Target, a gamma carbonic anhydrase family protein from Peptostreptococcaceae: MIKSFCGIEPQIEESVYVSESADIIGKVKIGKNSSVWYNAVVRGDDEEIIIGENTNIQDGSVLHGEEKTIIGNNVTVGHRAIVHGAKIGDNSLIGMGAIVLDGAEIGEHCLVGAGALVTSNKKFEDGMLIIGSPAKAIRPLTDEEKKNLEKSADLYVKTAEEHK

Starting binder: SELSDEELSEQFYNIADLYKVYRDRNGKESPEAKELFMSMEAYAEYFEDTNPEIAEKFLKVIKELS

Modelled complex:
Amino acid sequence: MIKSFCGIEPQIEESVYVSESADIIGKVKIGKNSSVWYNAVVRGDDEEIIIGENTNIQDGSVLHGEEKTIIGNNVTVGHRAIVHGAKIGDNSLIGMGAIVLDGAEIGEHCLVGAGALVTSNKKFEDGMLIIGSPAKAIRPLTDEEKKNLEKSADLYVKTAEEHK
Amino acid sequence: SELSDEELSEQFYNIADLYKVYRDRNGKESPEAKELFMSMEAYAEYFEDTNPEIAEKFLKVIKELS
């Protein structure tokens, strides 16, 4: 469902796919060609949530936080991931079941591996492979790995058209 | 809280099982299969310096699933 909170309505671009079972509440902005998948929750009832263009918020994922949650362009937030009060740079991928906590900053073209825990206020530079609990950057991504992140986001834009 | 080597290993094997599902259903070039495979590789690399025996086990699984 799409719901206002305290008189503030989500601002969702017309091209965005919002699944029937997704919940989007309050102070939320979603850019062109992005998608919010089944049972995902985007709850902007505390701080603002901003989602860029061509970004996919996959099934069962949660966006919320006591700080602003800012998701860039061409980002994939994998199945059942949690991004809570954090900033995710363009072209990054948050792996399935990963958790990114308040004040954390993930650069551009990063991979946060499936199941990783990025603890509060942790900051990672552009182009890093990040895993663990607590997460750490283990090396830069290769050019091919960066291209795979971009392809994933692009394919989800096309996949969303099939679900409309 | 920190996960032990054993708990991180369980995450790797769960990721591998899920990779097989997406690979078999959607092909290994599908977005989810690629993401999961990259995550598996990251877990193996995580252990290369800290627990090489675990890393070697993970690399064997990765080779078999390739």

All structures and binding outcomes here are computed predictions, not measurements.

## Mutant 1: L8Y+S39E+A42L

Q: The starting binder has no reliable placement on the target, so Leu8, Ser39 and Ala42 have no known partners. True or false: L8Y+S39E+A42L binds about equally well?

A: False; predicted binding is worse. The placement stays uncertain, so contacts cannot explain why.

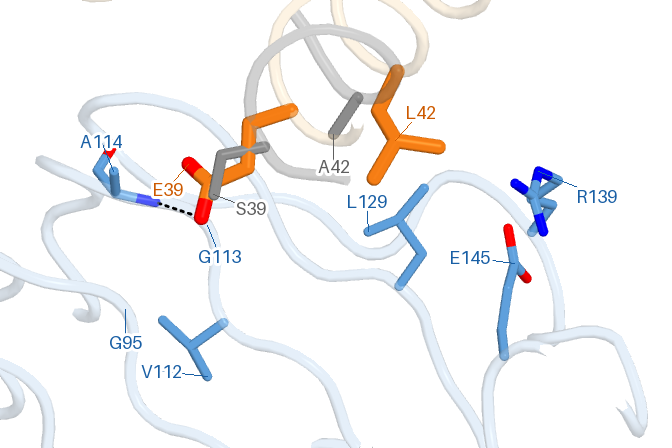
S39E and A42L near target Gly113 and Leu129, with old side chains gray, new ones orange and target residues blue. Here and below, any dashes link polar atoms that lie close in one sampled model; some don't hold up in repeat predictions, and the text doesn't count them.

## Mutant 2: Y43H

Q: Tyr43, in the binder's second helix, also lacks known partners. What verdict would you give Y43H?

A: Neutral; predicted binding is flat and the complex remains ill-defined. The starting sequence stays the working design.

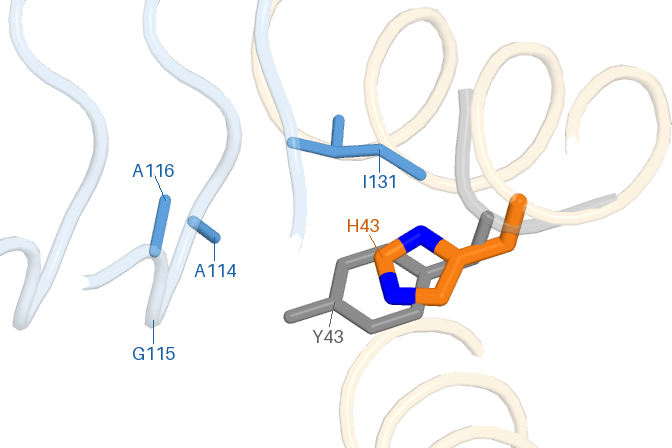
Y43H near target Ala114 and Ile131.

## Mutant 3: L36Q+M38Q

Q: Does L36Q+M38Q, replacing two nonpolar second-helix residues without known partners, make the binder less effective?

A: Yes, the prediction worsens. Glutamine may remove useful nonpolar surface, but there is no trustworthy complex to check.

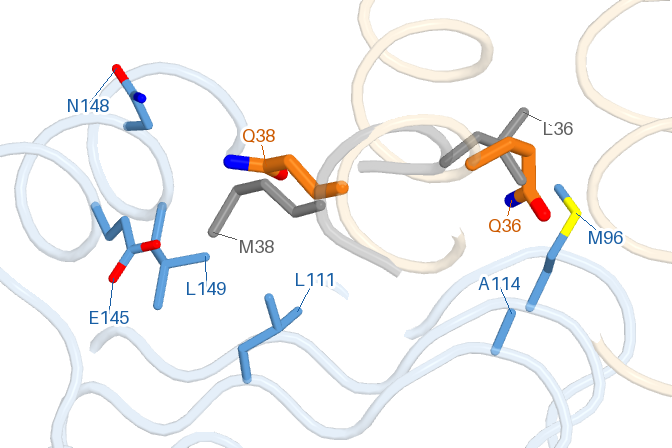
L36Q and M38Q near target Met96, Leu111 and Leu149.

## Mutant 4: M38I+S39T

Q: M38I+S39T puts branched side chains at two neighbouring positions with no established contacts. True or false: binding stays about the same?

A: False; predicted binding improves, and this becomes the working design. A defined interface appears, with Ile38 against target Leu111, Leu129 and Glu145, and Thr39 against Gly113. Isoleucine plausibly suits the leucine patch, though the swaps share the credit.

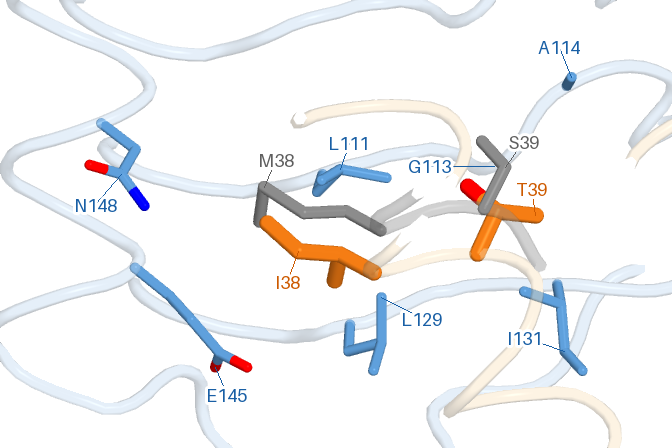
M38I and S39T with target Leu111, Gly113 and Leu129.

## Mutant 5: E35S

Q: Binder Glu35 rests against target Leu93. What is your verdict on E35S?

A: Favourable; predicted binding rises greatly, and the swap is kept. Ser35 and the Pro31 backbone hydrogen-bond to target Asn148, Lys34 forms a salt bridge with target Glu144, and Glu45 meets target Ile138. Removing a long, charged side chain from beside a leucine probably lets the helix settle.

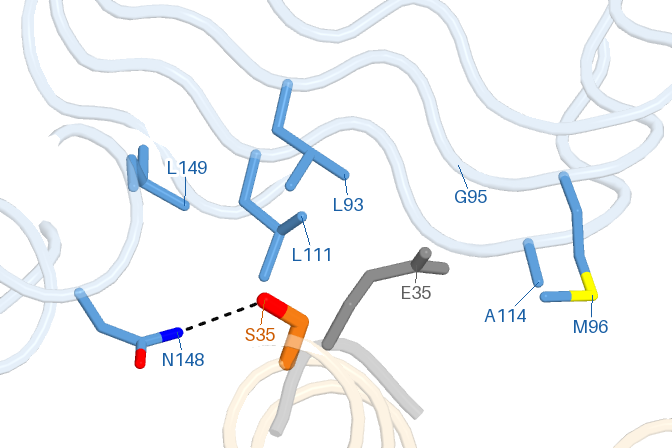
E35S with target Leu93 and Asn148.

## Mutant 6: P31T+I38N

Q: Besides its backbone bond, binder Pro31 touches target Lys151 and Ser152, while Ile38 covers the leucine patch. Does P31T+I38N make the binder less effective?

A: Yes, far less in the prediction, and the placement is no longer reliable. Polar asparagine probably suits the leucines poorly, but losing proline may also matter.

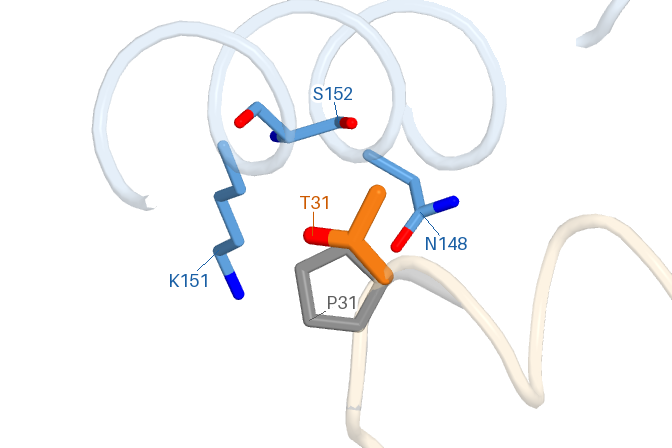
P31T laid onto the earlier design's pose, near target Asn148, Lys151 and Ser152.

## Mutant 7: L8V

Q: Leu8, in the binder's first helix, only grazes target Gly132. True or false: L8V binds about equally well?

A: False; predicted binding falls. Val8 has no lasting contact, and binder Leu3 loses its backbone hydrogen bond to target Ser133, although Glu2 gains a salt bridge with target Lys136. The shorter side chain may shift the binder's N-terminal loop.

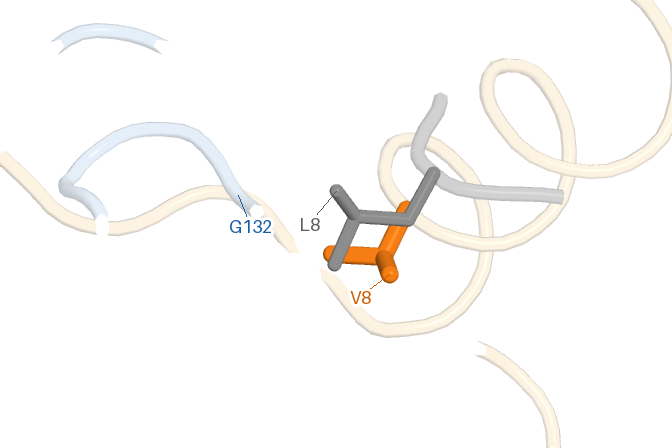
L8V near target Gly132.

## Mutant 8: E45D

Q: Binder Glu45 lies against target Ile138 and forms a salt bridge with Arg139. How would you judge E45D?

A: Unfavourable; predicted binding goes down. Asp45 keeps the salt bridge but loses Ile138, suggesting that glutamate's extra length matters as well as its charge.

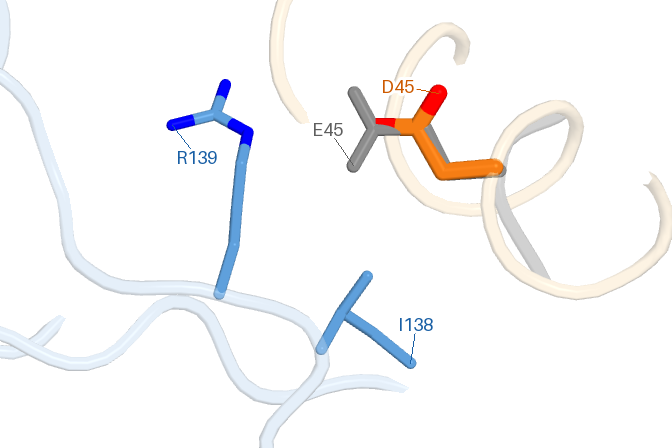
E45D with target Ile138 and Arg139.

## Mutant 9: E41D+Y43H

Q: Binder Glu41 sits near the like-charged target Glu145, and Tyr43 leans on target Ile131. Does E41D+Y43H weaken the binder?

A: Yes, predicted binding is weaker. Asp41 just brushes target Arg139 and His43 retains Ile131, but Glu45 loses Ile138. That loss may outweigh any relief from repulsion; neither swap can be singled out.

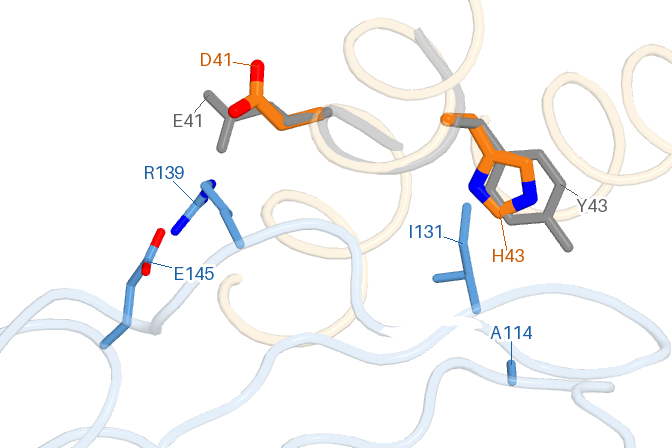
E41D and Y43H with target Ile131, Arg139 and Glu145.

## Mutant 10: L3M+N14R+K34I

Q: Binder Leu3 touches and backbone-bonds target Ser133, Asn14 has no steady partner, and Lys34 contacts target Glu144 and Asn148. True or false: L3M+N14R+K34I leaves binding about level?

A: False; predicted binding improves, and all three are carried forward. Met3 keeps Leu3's contacts, Arg14 finds no partner, and Ile34 keeps Asn148 without the salt bridge. Pro31 and Ser35 lose their Asn148 hydrogen bonds, and Pro31 leaves Lys151. In exchange, Glu2 pairs with target Lys136, while Glu32 meets target Met96 and hydrogen-bonds to Tyr156. The binder seems to reseat, with no one swap clearly responsible.

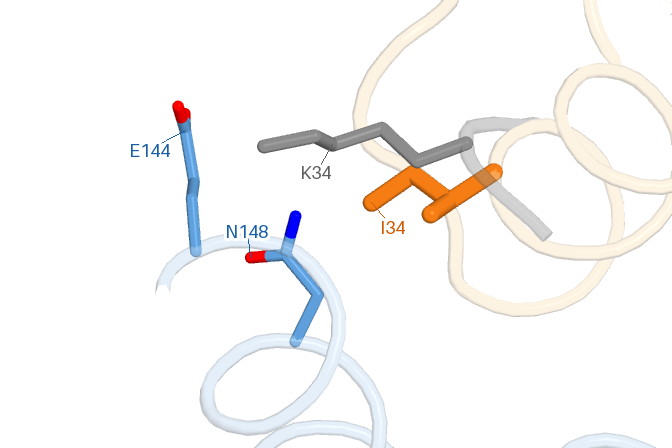
K34I with target Glu144 and Asn148.

## Mutant 11: P31W+E32I+L36E

Q: Binder Pro31 now touches target Ser152 and Leu155, Glu32 holds Met96 and Tyr156, and Leu36 skims Met96 and Ala114. What verdict does P31W+E32I+L36E earn?

A: Unfavourable; predicted binding drops steeply. Trp31 reaches target Thr76, Leu93, Ser152 and Tyr156, but Ser35 loses Leu93. Ile32 hardly reaches Met96 and cannot make the Tyr156 bond, while Glu36 brings charge to a nonpolar spot. Any of these could contribute.

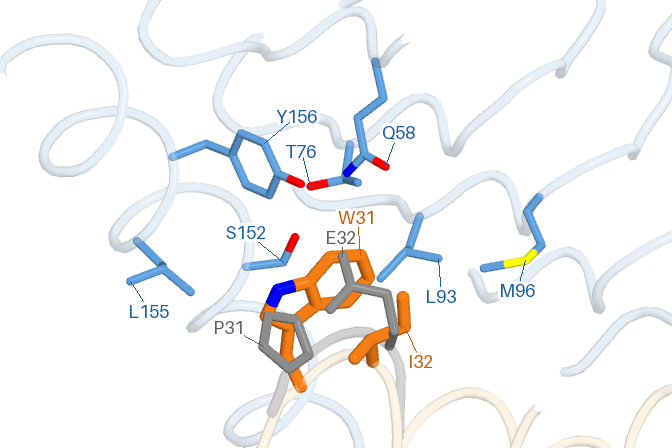
P31W and E32I with target Leu93, Met96 and Tyr156.

## Mutant 12: E2D

Q: Glu2, in the binder's N-terminal loop, touches target Pro134 and pairs with Lys136. Does E2D make the binder less effective?

A: No; it is predicted to be about equally effective, and is not adopted here. Asp2 keeps both contacts, perhaps because a loop can adjust to a shorter acid.

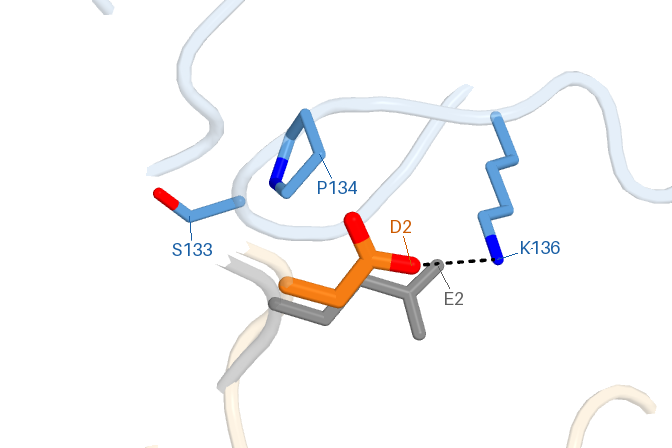
E2D with target Pro134 and Lys136.

## Mutant 13: P31N

Q: Binder Pro31 sits against Ser152 and Leu155 on the target's helix. True or false: P31N binds about as well?

A: False; predicted binding declines. Asn31 keeps Ser152 but loses Leu155. Proline's compact, nonpolar ring may fit this spot better, consistent with the earlier threonine and tryptophan mutants.

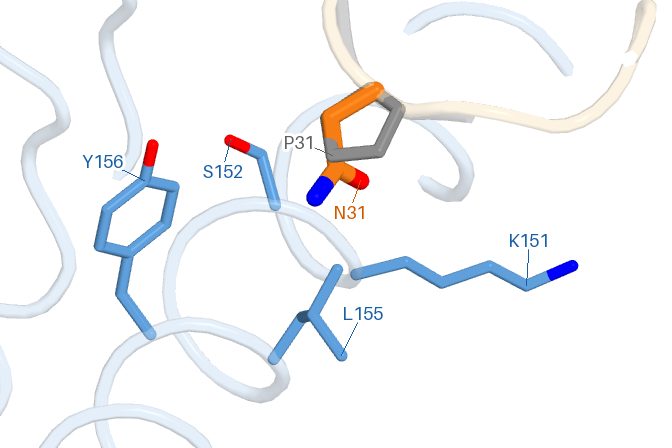
P31N with target Ser152 and Leu155.

## Mutant 14: E32L+L36V+Y43W

Q: Binder Glu32 engages target Met96 and Tyr156, Leu36 lightly touches Met96 and Ala114, and Tyr43 meets Ile131. Your verdict on E32L+L36V+Y43W?

A: Unfavourable; predicted binding falls sharply. Leu32 only grazes target Ser152 and Tyr156, Val36 loses contact, and Trp43 adds Gly132. Pro31 and Ser35 regain their Asn148 bonds, but Ser35 loses Leu93 and Met3 its Ser133 bond. Losing Glu32's hydrogen bond is again a suspect, though not isolated.

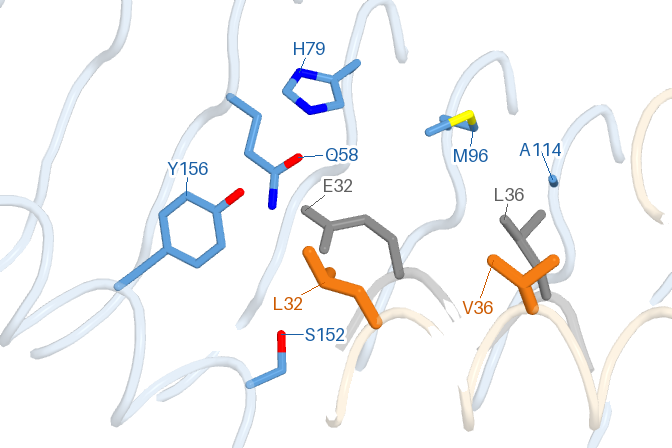
E32L and L36V with target Met96, Ser152 and Tyr156.

## Mutant 15: Y22W+T39L

Q: Binder Tyr22 lies on target Met96, and Thr39 on Gly113. Does Y22W+T39L make the binder less effective?

A: Yes, much less by prediction, with no dependable placement left. Both side chains grow, so crowding is plausible, especially where Thr39 sits close to the target's backbone.

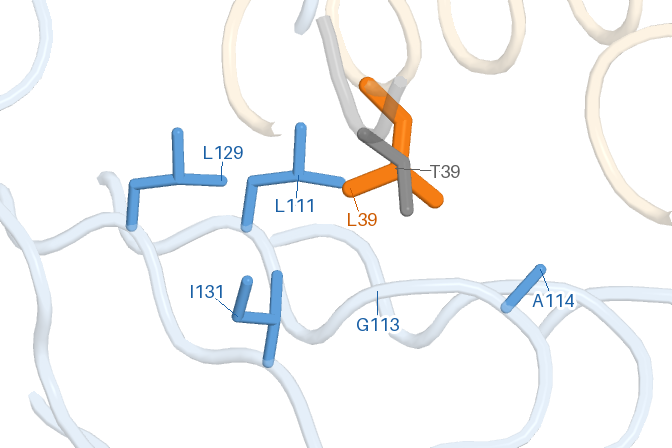
T39L near target Gly113 and Ala114.

## Mutant 16: A42G+F47M

Q: Binder Ala42 contacts target Leu129 and Ile131, while Phe47 has no steady target partner. True or false: A42G+F47M binds about equally well?

A: False; predicted binding improves, and both swaps stay. Gly42 only skims Leu129, Ile131 and Ile138, and Met47 makes no lasting contact. Ser35 gains target Leu111, and Met3 trades its Ser133 bond for contact with Gly132. Glycine may let the helix lie closer, or Met47 may act indirectly.

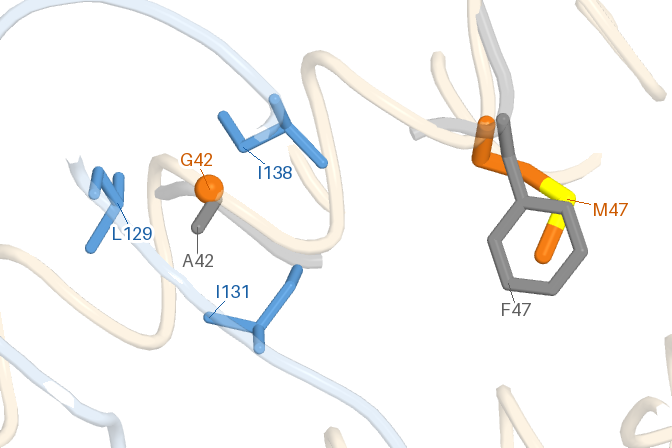
A42G and F47M with target Leu129, Ile131 and Ile138.

## Mutant 17: E2D+I15V+T50V

Q: Binder Glu2 pairs with target Lys136, Ile15 grazes Ala114, and Thr50 has no steady partner. What verdict would you give E2D+I15V+T50V?

A: Favourable; predicted binding goes up, and all three are kept. Their own contacts are unchanged, but Leu18 gains target Met96, and Tyr43 now touches Gly132 and hydrogen-bonds to its backbone. Since E2D alone was neutral earlier, the valines may help by adjusting how the binder's helices sit.

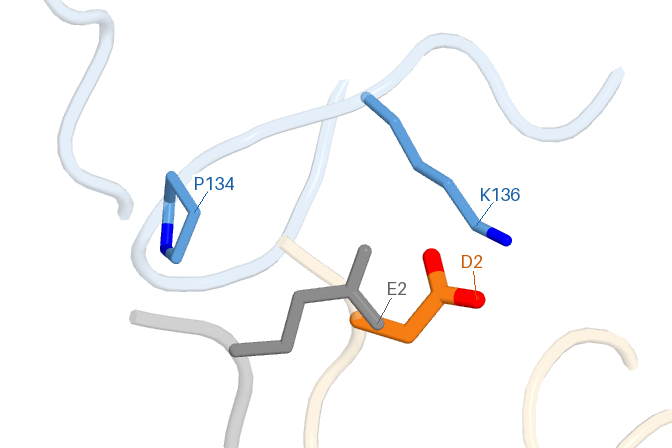
E2D with target Pro134 and Lys136.

## What this target wants

Mutant 17 is the best design overall, with a confidently modelled interface and far better predicted binding than the start: SDMSDEELSEQFYRVADLYKVYRDRNGKESPEAISLFITMEGYAEYMEDVNPEIAEKFLKVIKELS

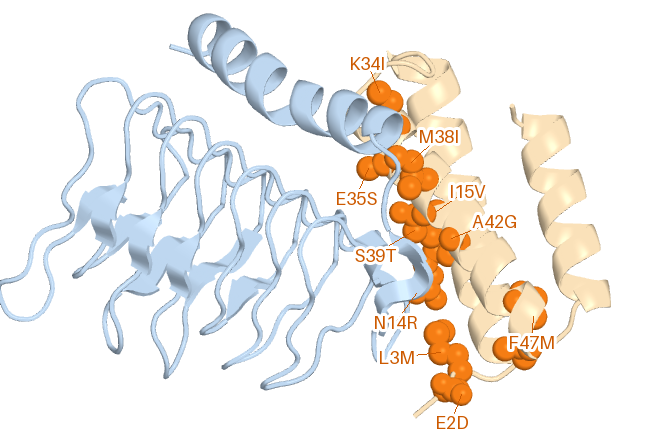
The final complex, with the target pale blue, the binder pale orange and side chains changed from the start as orange spheres.

The predictions favor an interface carried by the binder's second helix. At its centre, nonpolar Ile38 meets target Leu111, Leu129, Glu145 and Leu149, flanked by small residues: Ser35 against Leu93 and Leu111, Thr39 against Gly113, and Gly42 near Ile131. At one end, compact Pro31 fits target Ser152 and Leu155, and Glu32 hydrogen-bonds to Tyr156 while joining Leu18 and Tyr22 around Met96. At the other, aromatic Tyr43 and Tyr46 cover target Ile131, and Glu45 pairs with Arg139. Either acid at binder position 2 can pair with target Lys136.

The predictions argue against glutamate at 35, asparagine at 31, and shortening Leu8 or Glu45. Less certainly, since these swaps came in combination, they discourage polar residues at 38, larger ones at 39 or 42, and nonpolar replacements for Glu32.